The target is a thioredoxin-like fold domain-containing protein from Kaistella carnis, possibly just one domain of it.

Target sequence: MSCKIILKNAAISALIFGSSWCSACPEELLQISGLYSKWKEQGVEVVFVSLDTDAEVFKNFVERFPFVSISDYKKWESSAVKNYHIFETPTIFFAG

Starting antibody Fv: VH: QVQLVESGGGVVQPGRSLRLSCASSGFTFSKGTIHWVRQPPGKGLEWVAFIHDLIDFSYYSDSVKGRFTISRDNSKNTVYLQMNSLRAEDTALYYCARASPSEKTGSYFEYWGQGTLVTVSS VL: EIVLTQSPSSLSASVQDRVTITCRASQVIDSDLAWFQQKPGKAPKLLIYAASNLQSGVPSRFRGSGSGTDFTLTISSLQPEDFATYYCQQNFDGQRTFGGGTKVDIK

Predicted complex (target, then binder):
């Protein structure tokens, strides 16, 4: 599932780029998890875009987070990474 | 100052279990990971497993998956490695190592303990 | 699994020699490679991270280069304290594999 398809139904989107092996990513993802209900009520859709390359690891990692998570399993070659010019993780974009 | 001290090594027979401890100090559990890395006598380094600071998510090498479990007790600032169904090839000096985030790409093993020796023999 | 192949497995050198060690990855790993030094009886020490960045406190005679699949550690003028074993290590994915090591001995 691509980021463009998910985002077309939201007024404002928060894209979080990270991975299951990113040491700093859990803290950021947990903080956003705590804000998720309020952001969703305010019309913000949250999508975690993962750099994970292993589907089983990805699914196990993201099952704890309330927002939509996607990965095309291509790490830095991901179309989302290229389209948003992501150089480091975690990185958060707001799009509206 | 970050410090890591391993303990719990010893001599055990194949098929038995052993639990290693990695006591840590000098950092806050937040943005890092704790890893186990082993080195058989006279041989190279082999990564074993890691656990995240803030979530119960762990990663294992294929050589130990299903037999070893990494866990954390934050009240004691300690990471554990439960090693079950031990084999002769698990004989090694076991290091714990701390990976902290870097601004650009991720995390690297910046801090290491001095290791605890596990010998699996009949 | 990503396999790292180091060359050579060992070498002999004299003080002030230029030493070059290579590490080849079985797949593209961008710049997600570190180099470690280990002396007998001691824990490994981080030298280079992200292929080419010198860790704080490491002498400038150490240099890392490369990206993709081919990486090099160079010691421009070998010192007596540099006789050790050197390892590359990838952090491109969660498996954190190490190379087999390169032992640098005194000639």
């Amino acid at each position: 599932m691509s980021c463009k398809i998910i985002l077309k139904n939201a007024a404002i989107s928060a894209l979080i780029f990270g991975s299951s092996w990113c040491s700093a990513c859990p803290e950021e993802l947990l903080q956003i998890s705590g804000l998720y209900s309020k952001w969703k009520e305010q019309g913000v859709e949250v999508v975690f875009v993962s750099l994970d390359t292993d589907a089983e690891v990805f699914k196990n990692f993201v099952e704890r987070f309330p927002f939509v998570s996607i990965s095309d399993y291509k790490k830095w070659e991901s179309s989302a990474v290229k389209n948003y010019h992501i150089f480091e993780t975690p990185t958060i974009f707001f799009a509206g | 100052q970050v410090q890591l001290v391993e303990s719990g090594g010893g001599v055990v027979q194949p098929g038995r279990s052993l639990r290693l401890s990695c006591a840590s100090s000098g950092f806050t559990f937040s943005k890092g990971t704790i890893h186990w890395v082993r080195q058989p006598p006279g041989k190279g380094l082999e990564w074993v497993a890691f656990i995240h600071d803030l979530i119960d998510f762990s990663y294992y090498s294929d050589s130990v998956k299903g037999r070893f479990t990494i866990s954390r007790d934050n009240s004691k600032n300690t990471v554990y490695l439960q090693m079950n169904s031990l084999r002769a090839e698990d004989t090694a000096l076991y290091y714990c190592a701390r990976a902290s985030p870097s601004e650009k790409t991720g995390s690297y093993f910046e801090y290491w303990g001095q290791g605890t020796l596990v010998t699996v023999s009949s | 699994e990503i396999v790292l192949t180091q060359s050579p497995s060992s070498l002999s050198a004299s003080v002030q020699d230029r030493v070059t060690i290579t590490c080849r990855a079985s797949q593209v790993i961008d710049s997600d490679l570190a180099w470690f030094q280990q002396k007998p009886g001691k824990a490994p020490k981080l030298l280079i991270y992200a292929a080419s960045n010198l860790q704080s406190g490491v002498p400038s005679r150490f240099r890392g280069s490369g990206s993709g699949t081919d990486f090099t550690l160079t010691i421009s003028s070998l010192q007596p304290e540099d006789f050790a074993t050197y390892y590359c290590q990838q952090n491109f994915d969660g498996q954190r594999t190490f190379g087999g090591g390169t032992k640098v001995d005194i000639k």

The site spans a loop from Ser20 to Ala24, helical residues including Pro26, Leu30, Phe61 and Arg64, and another loop bearing Lys75. Antibody residues are marked heavy or light and numbered sequentially along each chain; all others belong to the target. Structures and binding changes alike are computed, not measured. Each design is built on and compared with the reference, the best design so far.

## Design 1

What follows from heavy p.Ser30Asp + p.Gly32Asn + p.Leu54Val, in CDR-H1 and CDR-H2? Predicted binding is reduced, so the starting antibody remains the reference. Heavy Leu54 rests against Glu27 and Leu30, while heavy Ser30 and Gly32 only graze the target. Valine may be too short, but the variant cannot be placed reliably, so its contacts are unknown.

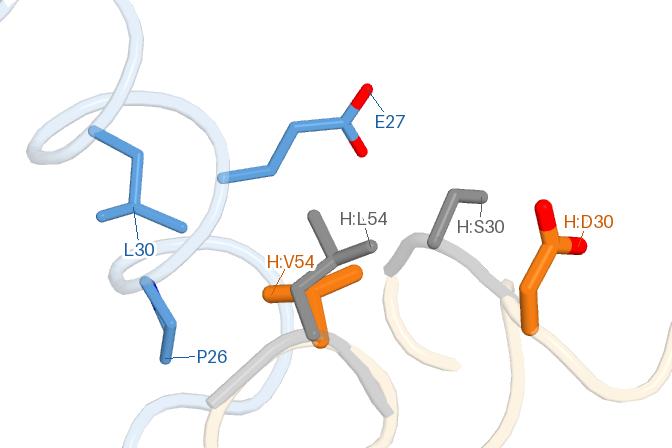
Heavy p.Leu54Val + p.Ser30Asp with target Pro26, Glu27 and Leu30, showing old side chains in gray, new ones in orange and target residues in blue. Each close-up shows one of several predicted models, with close polar atoms joined by dashes; only those that persist from model to model count as bonds in the text.

## Design 2

How does heavy p.Ala99Asp + light p.Asp30Arg, in CDR-H3 and CDR-L1, fare? The pair is predicted to boost binding greatly and becomes the reference. Heavy Ala99 has no lasting contact, whereas aspartate hydrogen-bonds to Ser23. Light Asp30 only brushes Trp76, but the longer arginine lies against it and hydrogen-bonds to the Phe87 backbone. Either gain could outweigh the loss of heavy Tyr59's contact with Val57.

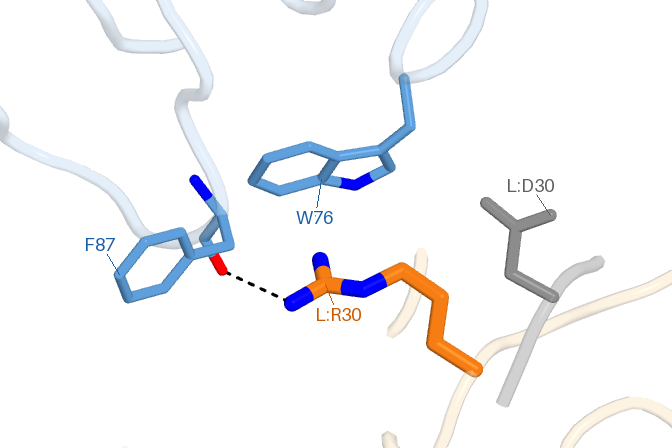
Light p.Asp30Arg with target Trp76 and Phe87.

## Design 3

What does light p.Phe92Asn do in CDR-L3? It is predicted to improve binding and is carried forward. Phenylalanine leans on Lys75 and Trp76, its backbone hydrogen-bonding to Trp21. Asparagine instead hydrogen-bonds to Lys75 through both backbone and side chain, suggesting that a polar partner suits this lysine. Elsewhere, heavy Tyr59 trades Ser20 and Trp21 for Val57, and heavy Asp56 gains a backbone bond to Arg64.

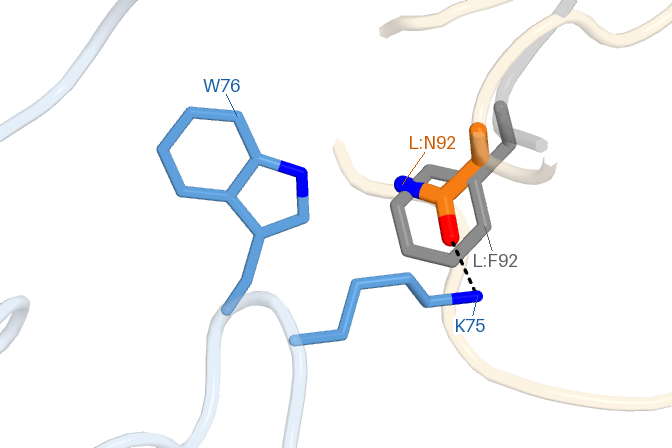
Light p.Phe92Asn with target Lys75 and Trp76.

## Design 4

What of heavy p.Lys31Asn + p.Gly32Asp + light p.Asp93Asn, in CDR-H1 and CDR-L3? The calculation strongly disfavors them. Heavy Asn31 keeps lysine's contact with Glu27 and adds a hydrogen bond, heavy Asp32 finds no partner, and light position 93 stays marginal. Charge may matter: a positive group disappears beside Glu27 and a negative one near Lys75. Heavy Lys104 also loses its salt bridge to Glu88.

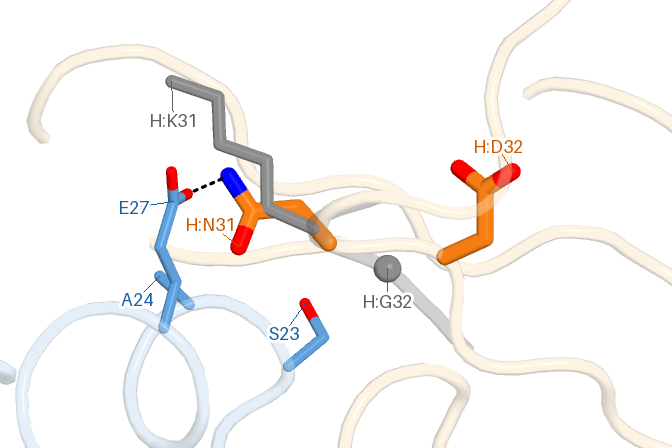
Heavy p.Lys31Asn + p.Gly32Asp with target Ser23, Ala24 and Glu27.

## Design 5

Where does heavy p.His52Arg + p.Glu103Leu + light p.Arg30Asp lead, changing CDR-H2, CDR-H3 and CDR-L1? Predicted binding is sharply reduced. In the reference, heavy His52 hydrogen-bonds to the Ser20 backbone and sits against Pro26, while heavy Glu103 skims Ala24. Arginine may crowd the histidine's space, and light Arg30's hold on Trp76 and Phe87 is given up. Without a dependable model of this complex, the cause stays uncertain.

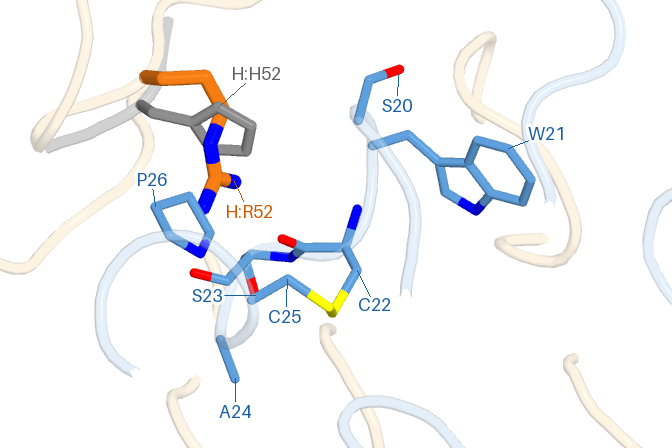
Heavy p.His52Arg, laid onto the reference pose, with target residues Ser20 through Pro26.

## Design 6

What happens with heavy p.Phe57Met + p.Asp99Ile, in CDR-H2 and CDR-H3? They are predicted to impair binding severely. The ring of heavy Phe57 covers Ser20, Val57, Asn60 and Phe61, whereas the slimmer methionine meets only Phe61 and Arg64. Isoleucine cannot reproduce aspartate's hydrogen bond to Ser23, and light Arg30 loses its bond to Phe87. Both mutations plausibly contribute.

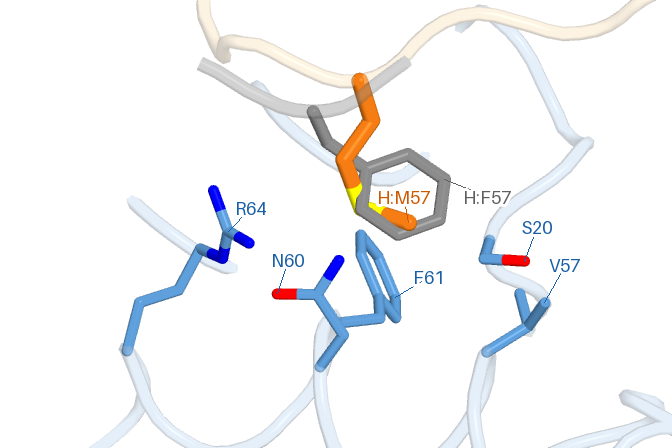
Heavy p.Phe57Met with target Ser20, Val57, Asn60, Phe61 and Arg64.

## Design 7

What results from heavy p.Lys31Gly + light p.Arg30Asp + p.Asn92Phe, across CDR-H1, CDR-L1 and CDR-L3? The set is predicted to be very harmful. Glycine has no side chain to reach Glu27. The light mutations restore the starting residues, surrendering the Phe87 bond and the side-chain bond to Lys75, although phenylalanine regains Trp76. Heavy Asp99 also releases Ser23, so the damage may be widely spread.

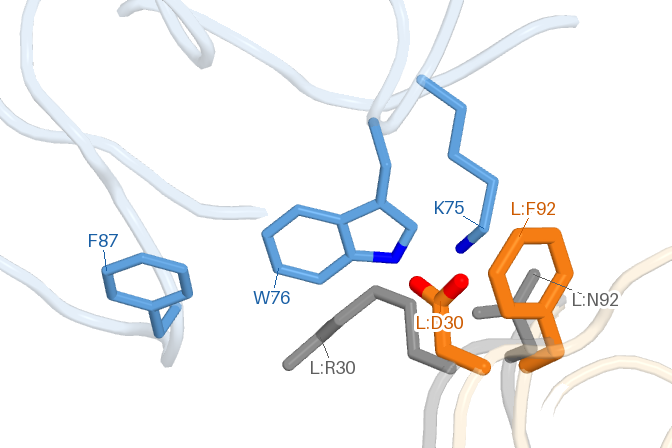
Light p.Asn92Phe + p.Arg30Asp with target Lys75, Trp76 and Phe87.

## Design 8

How does the calculation judge heavy p.Ile55Leu + p.Phe57Leu + light p.Gly94Arg, in CDR-H2 and CDR-L3? They are strongly disfavored. Heavy Leu55 keeps isoleucine's partners, Pro26, Leu30, Phe61 and Arg64, and light Arg94 reaches Trp21 and Val57, beyond glycine's faint touch. However, heavy Leu57 meets only Phe61 and Arg64, as methionine does. Losing the broad ring is a likely cost, alongside heavy Lys104's broken salt bridge.

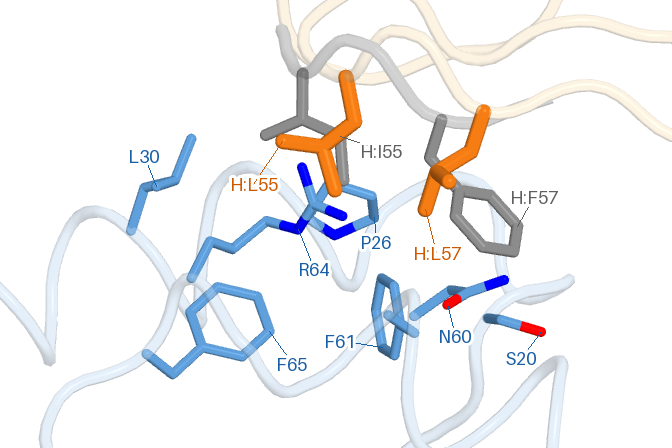
Heavy p.Ile55Leu + p.Phe57Leu with target Ser20, Pro26, Leu30, Asn60, Phe61 and Arg64.

## Design 9

What comes of heavy p.Thr33Gln + p.Glu103Lys + p.Lys104Glu, in CDR-H1 and CDR-H3? Predicted binding is improved, making this the reference. Heavy Gln33 keeps threonine's contact with Ser23 and adds a hydrogen bond to the Trp21 backbone. Heavy position 103, previously peripheral, now lies along Glu88 and Pro90 and bonds to the Pro90 backbone. These gains apparently offset heavy Glu104, which replaces a salt bridge to Glu88 with a nearby like charge.

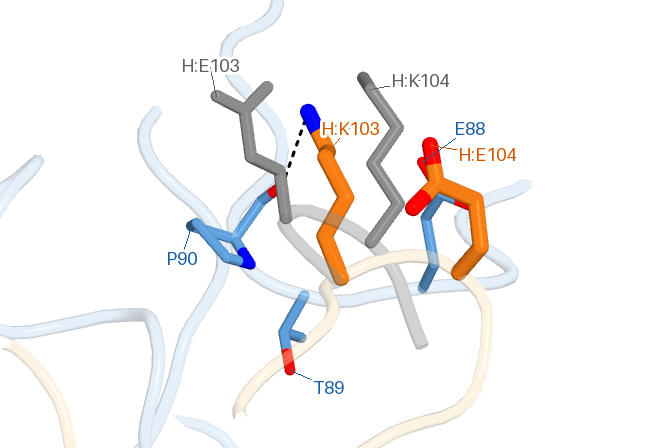
Heavy p.Glu103Lys + p.Lys104Glu with target Glu88, Thr89 and Pro90.

## Design 10

What is the effect of heavy p.Tyr59Ala + light p.Arg30Ile + p.Asp93Gln, in CDR-H2, CDR-L1 and CDR-L3? They are predicted to diminish binding greatly. Alanine falls short of Val57, which the tyrosine touches. Isoleucine retains Trp76 but cannot donate arginine's bond to Phe87. Light Asp93 forms a salt bridge with Lys75 in this reference, and neutral glutamine forfeits it. Any of these losses could matter.

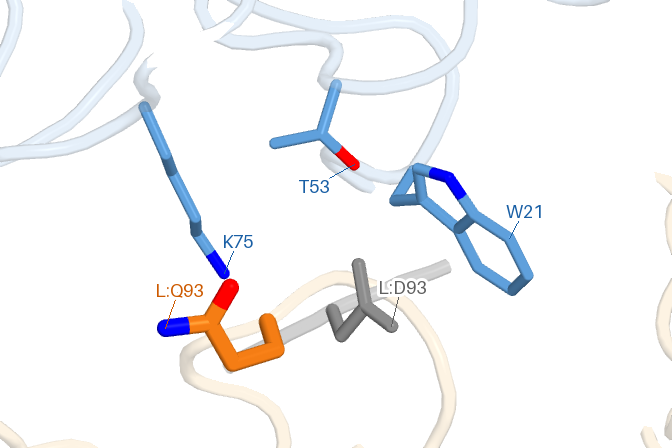
Light p.Asp93Gln with target Trp21, Thr53 and Lys75.

## Design 11

How does heavy p.Ile55Tyr + p.Phe57Gly, both in CDR-H2, turn out? Predicted binding is much reduced. Tyrosine keeps most of isoleucine's partners and hydrogen-bonds to the Phe61 backbone, but loses Leu30. Glycine abandons the whole patch that heavy Phe57 covers. A ring at heavy position 55 seems unable to stand in for one at 57.

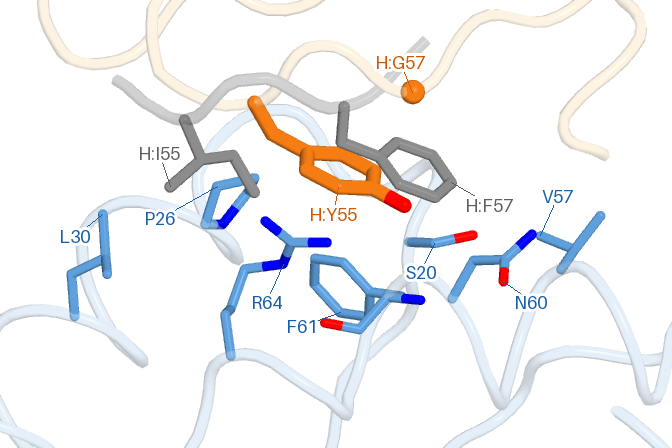
Heavy p.Ile55Tyr + p.Phe57Gly with target Ser20, Pro26, Leu30, Val57, Asn60, Phe61 and Arg64.

## Design 12

What does light p.Arg96Gln change in CDR-L3? It is predicted to be harmless, with no clear benefit, and the reference stays. Arginine's hydrogen bond to the Trp21 backbone disappears, and the shorter glutamine makes no stable contact. The backbone of light Asn91 now bonds to Trp21, which may compensate.

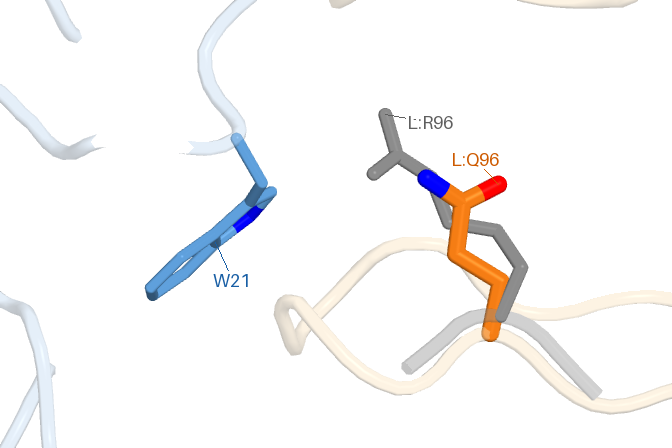
Light p.Arg96Gln with target Trp21.

## Design 13

What about heavy p.Phe50Met + p.Tyr59Gln, in CDR-H2? The pair is predicted to impair binding. Methionine loses phenylalanine's contact with Trp21 and only skirts Ser20. Glutamine exchanges tyrosine's contact with Val57 for a hydrogen bond to Ser20, which apparently cannot repay the loss of both rings. Heavy Lys103 also stops resting on Glu88 and Pro90.

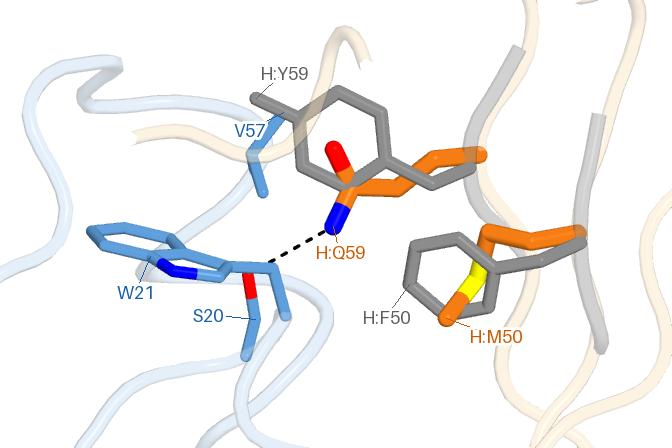
Heavy p.Tyr59Gln + p.Phe50Met with target Ser20, Trp21 and Val57.

## Design 14

How do CDR-H3 and CDR-L1 respond to heavy p.Ser107Leu + light p.Arg30Gln? This design is disfavored by the calculation. Leucine presses on Ser23, which the serine only brushes. Glutamine keeps Trp76 but, being shorter than arginine, may not reach the Phe87 backbone, and that bond is lost. Heavy Lys103 loosens here too, so the cause is unresolved.

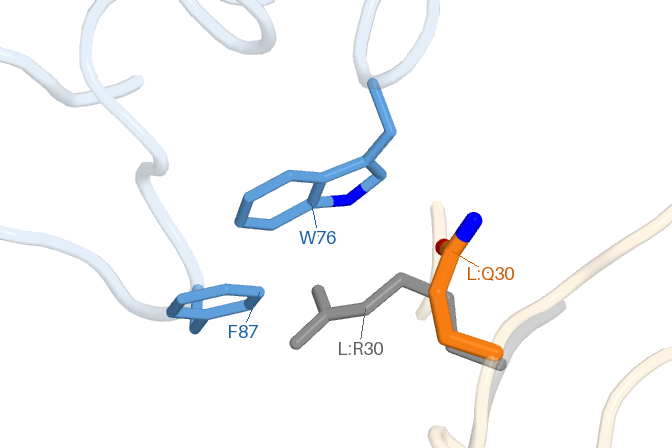
Light p.Arg30Gln with target Trp76 and Phe87.

## Design 15

What does heavy p.Phe57Trp + light p.Asn92Thr bring to CDR-H2 and CDR-L3? The combination is predicted to be harmful. Tryptophan keeps all of phenylalanine's partners, though heavy Ile55 loses Arg64. Threonine touches Lys75 without hydrogen-bonding to it, and its backbone bonds to Trp21 instead. The lost Lys75 bonds are a plausible cause, but the larger ring cannot be excluded.

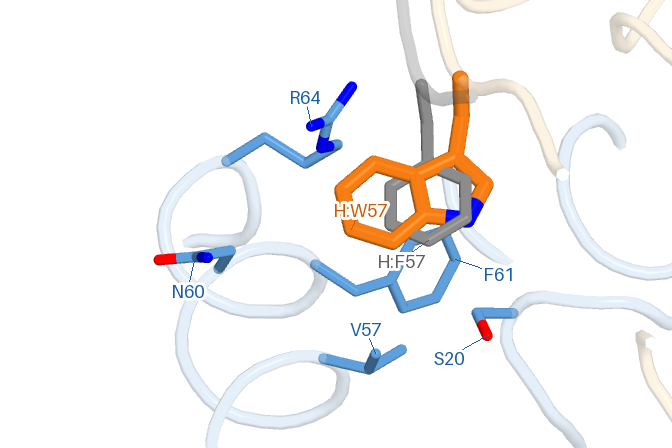
Heavy p.Phe57Trp with target Ser20, Val57, Asn60, Phe61 and Arg64.

## What the target wants

Design 9 is best overall, with a confidently modelled interface and predicted binding far above the start. It carries heavy p.Thr33Gln + p.Ala99Asp + p.Glu103Lys + p.Lys104Glu + light p.Asp30Arg + p.Phe92Asn.

Final sequence: VH: QVQLVESGGGVVQPGRSLRLSCASSGFTFSKGQIHWVRQPPGKGLEWVAFIHDLIDFSYYSDSVKGRFTISRDNSKNTVYLQMNSLRAEDTALYYCARDSPSKETGSYFEYWGQGTLVTVSS VL: EIVLTQSPSSLSASVQDRVTITCRASQVIRSDLAWFQQKPGKAPKLLIYAASNLQSGVPSRFRGSGSGTDFTLTISSLQPEDFATYYCQQNNDGQRTFGGGTKVDIK

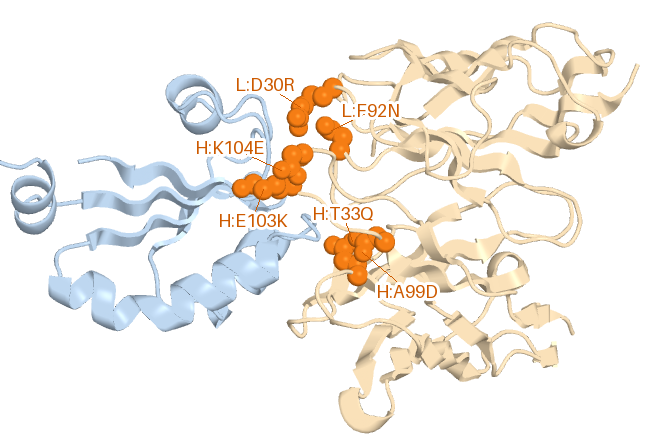
The final complex, with the target pale blue, the antibody pale orange and side chains that differ from the start as orange spheres.

The predictions favor a hydrophobic CDR-H2 against the helices: aliphatic heavy Leu54 and Ile55 near Pro26, and the ring of heavy Phe57 across Val57, Asn60 and Phe61. Aromatic heavy Phe50 and Tyr59 cover Trp21 and Val57.

On the loops, they favor hydrogen bonds: heavy His52 to Ser20, heavy Gln33 to Trp21, heavy Asp99 to Ser23 and light Asn92 to Lys75. Long, positive light Arg30 and heavy Lys103 reach the backbone at Phe87 and Pro90, while heavy Lys31 and light Asp93 complement the charges of Glu27 and Lys75. Light Arg96 appears replaceable by glutamine.

The calculation disfavors designs that shrink heavy Phe57, replace light Arg30 or remove these complementary charges. Only the mutations to light Asn92 and Gln96 are tested alone, so the other preferences are inferred from combinations.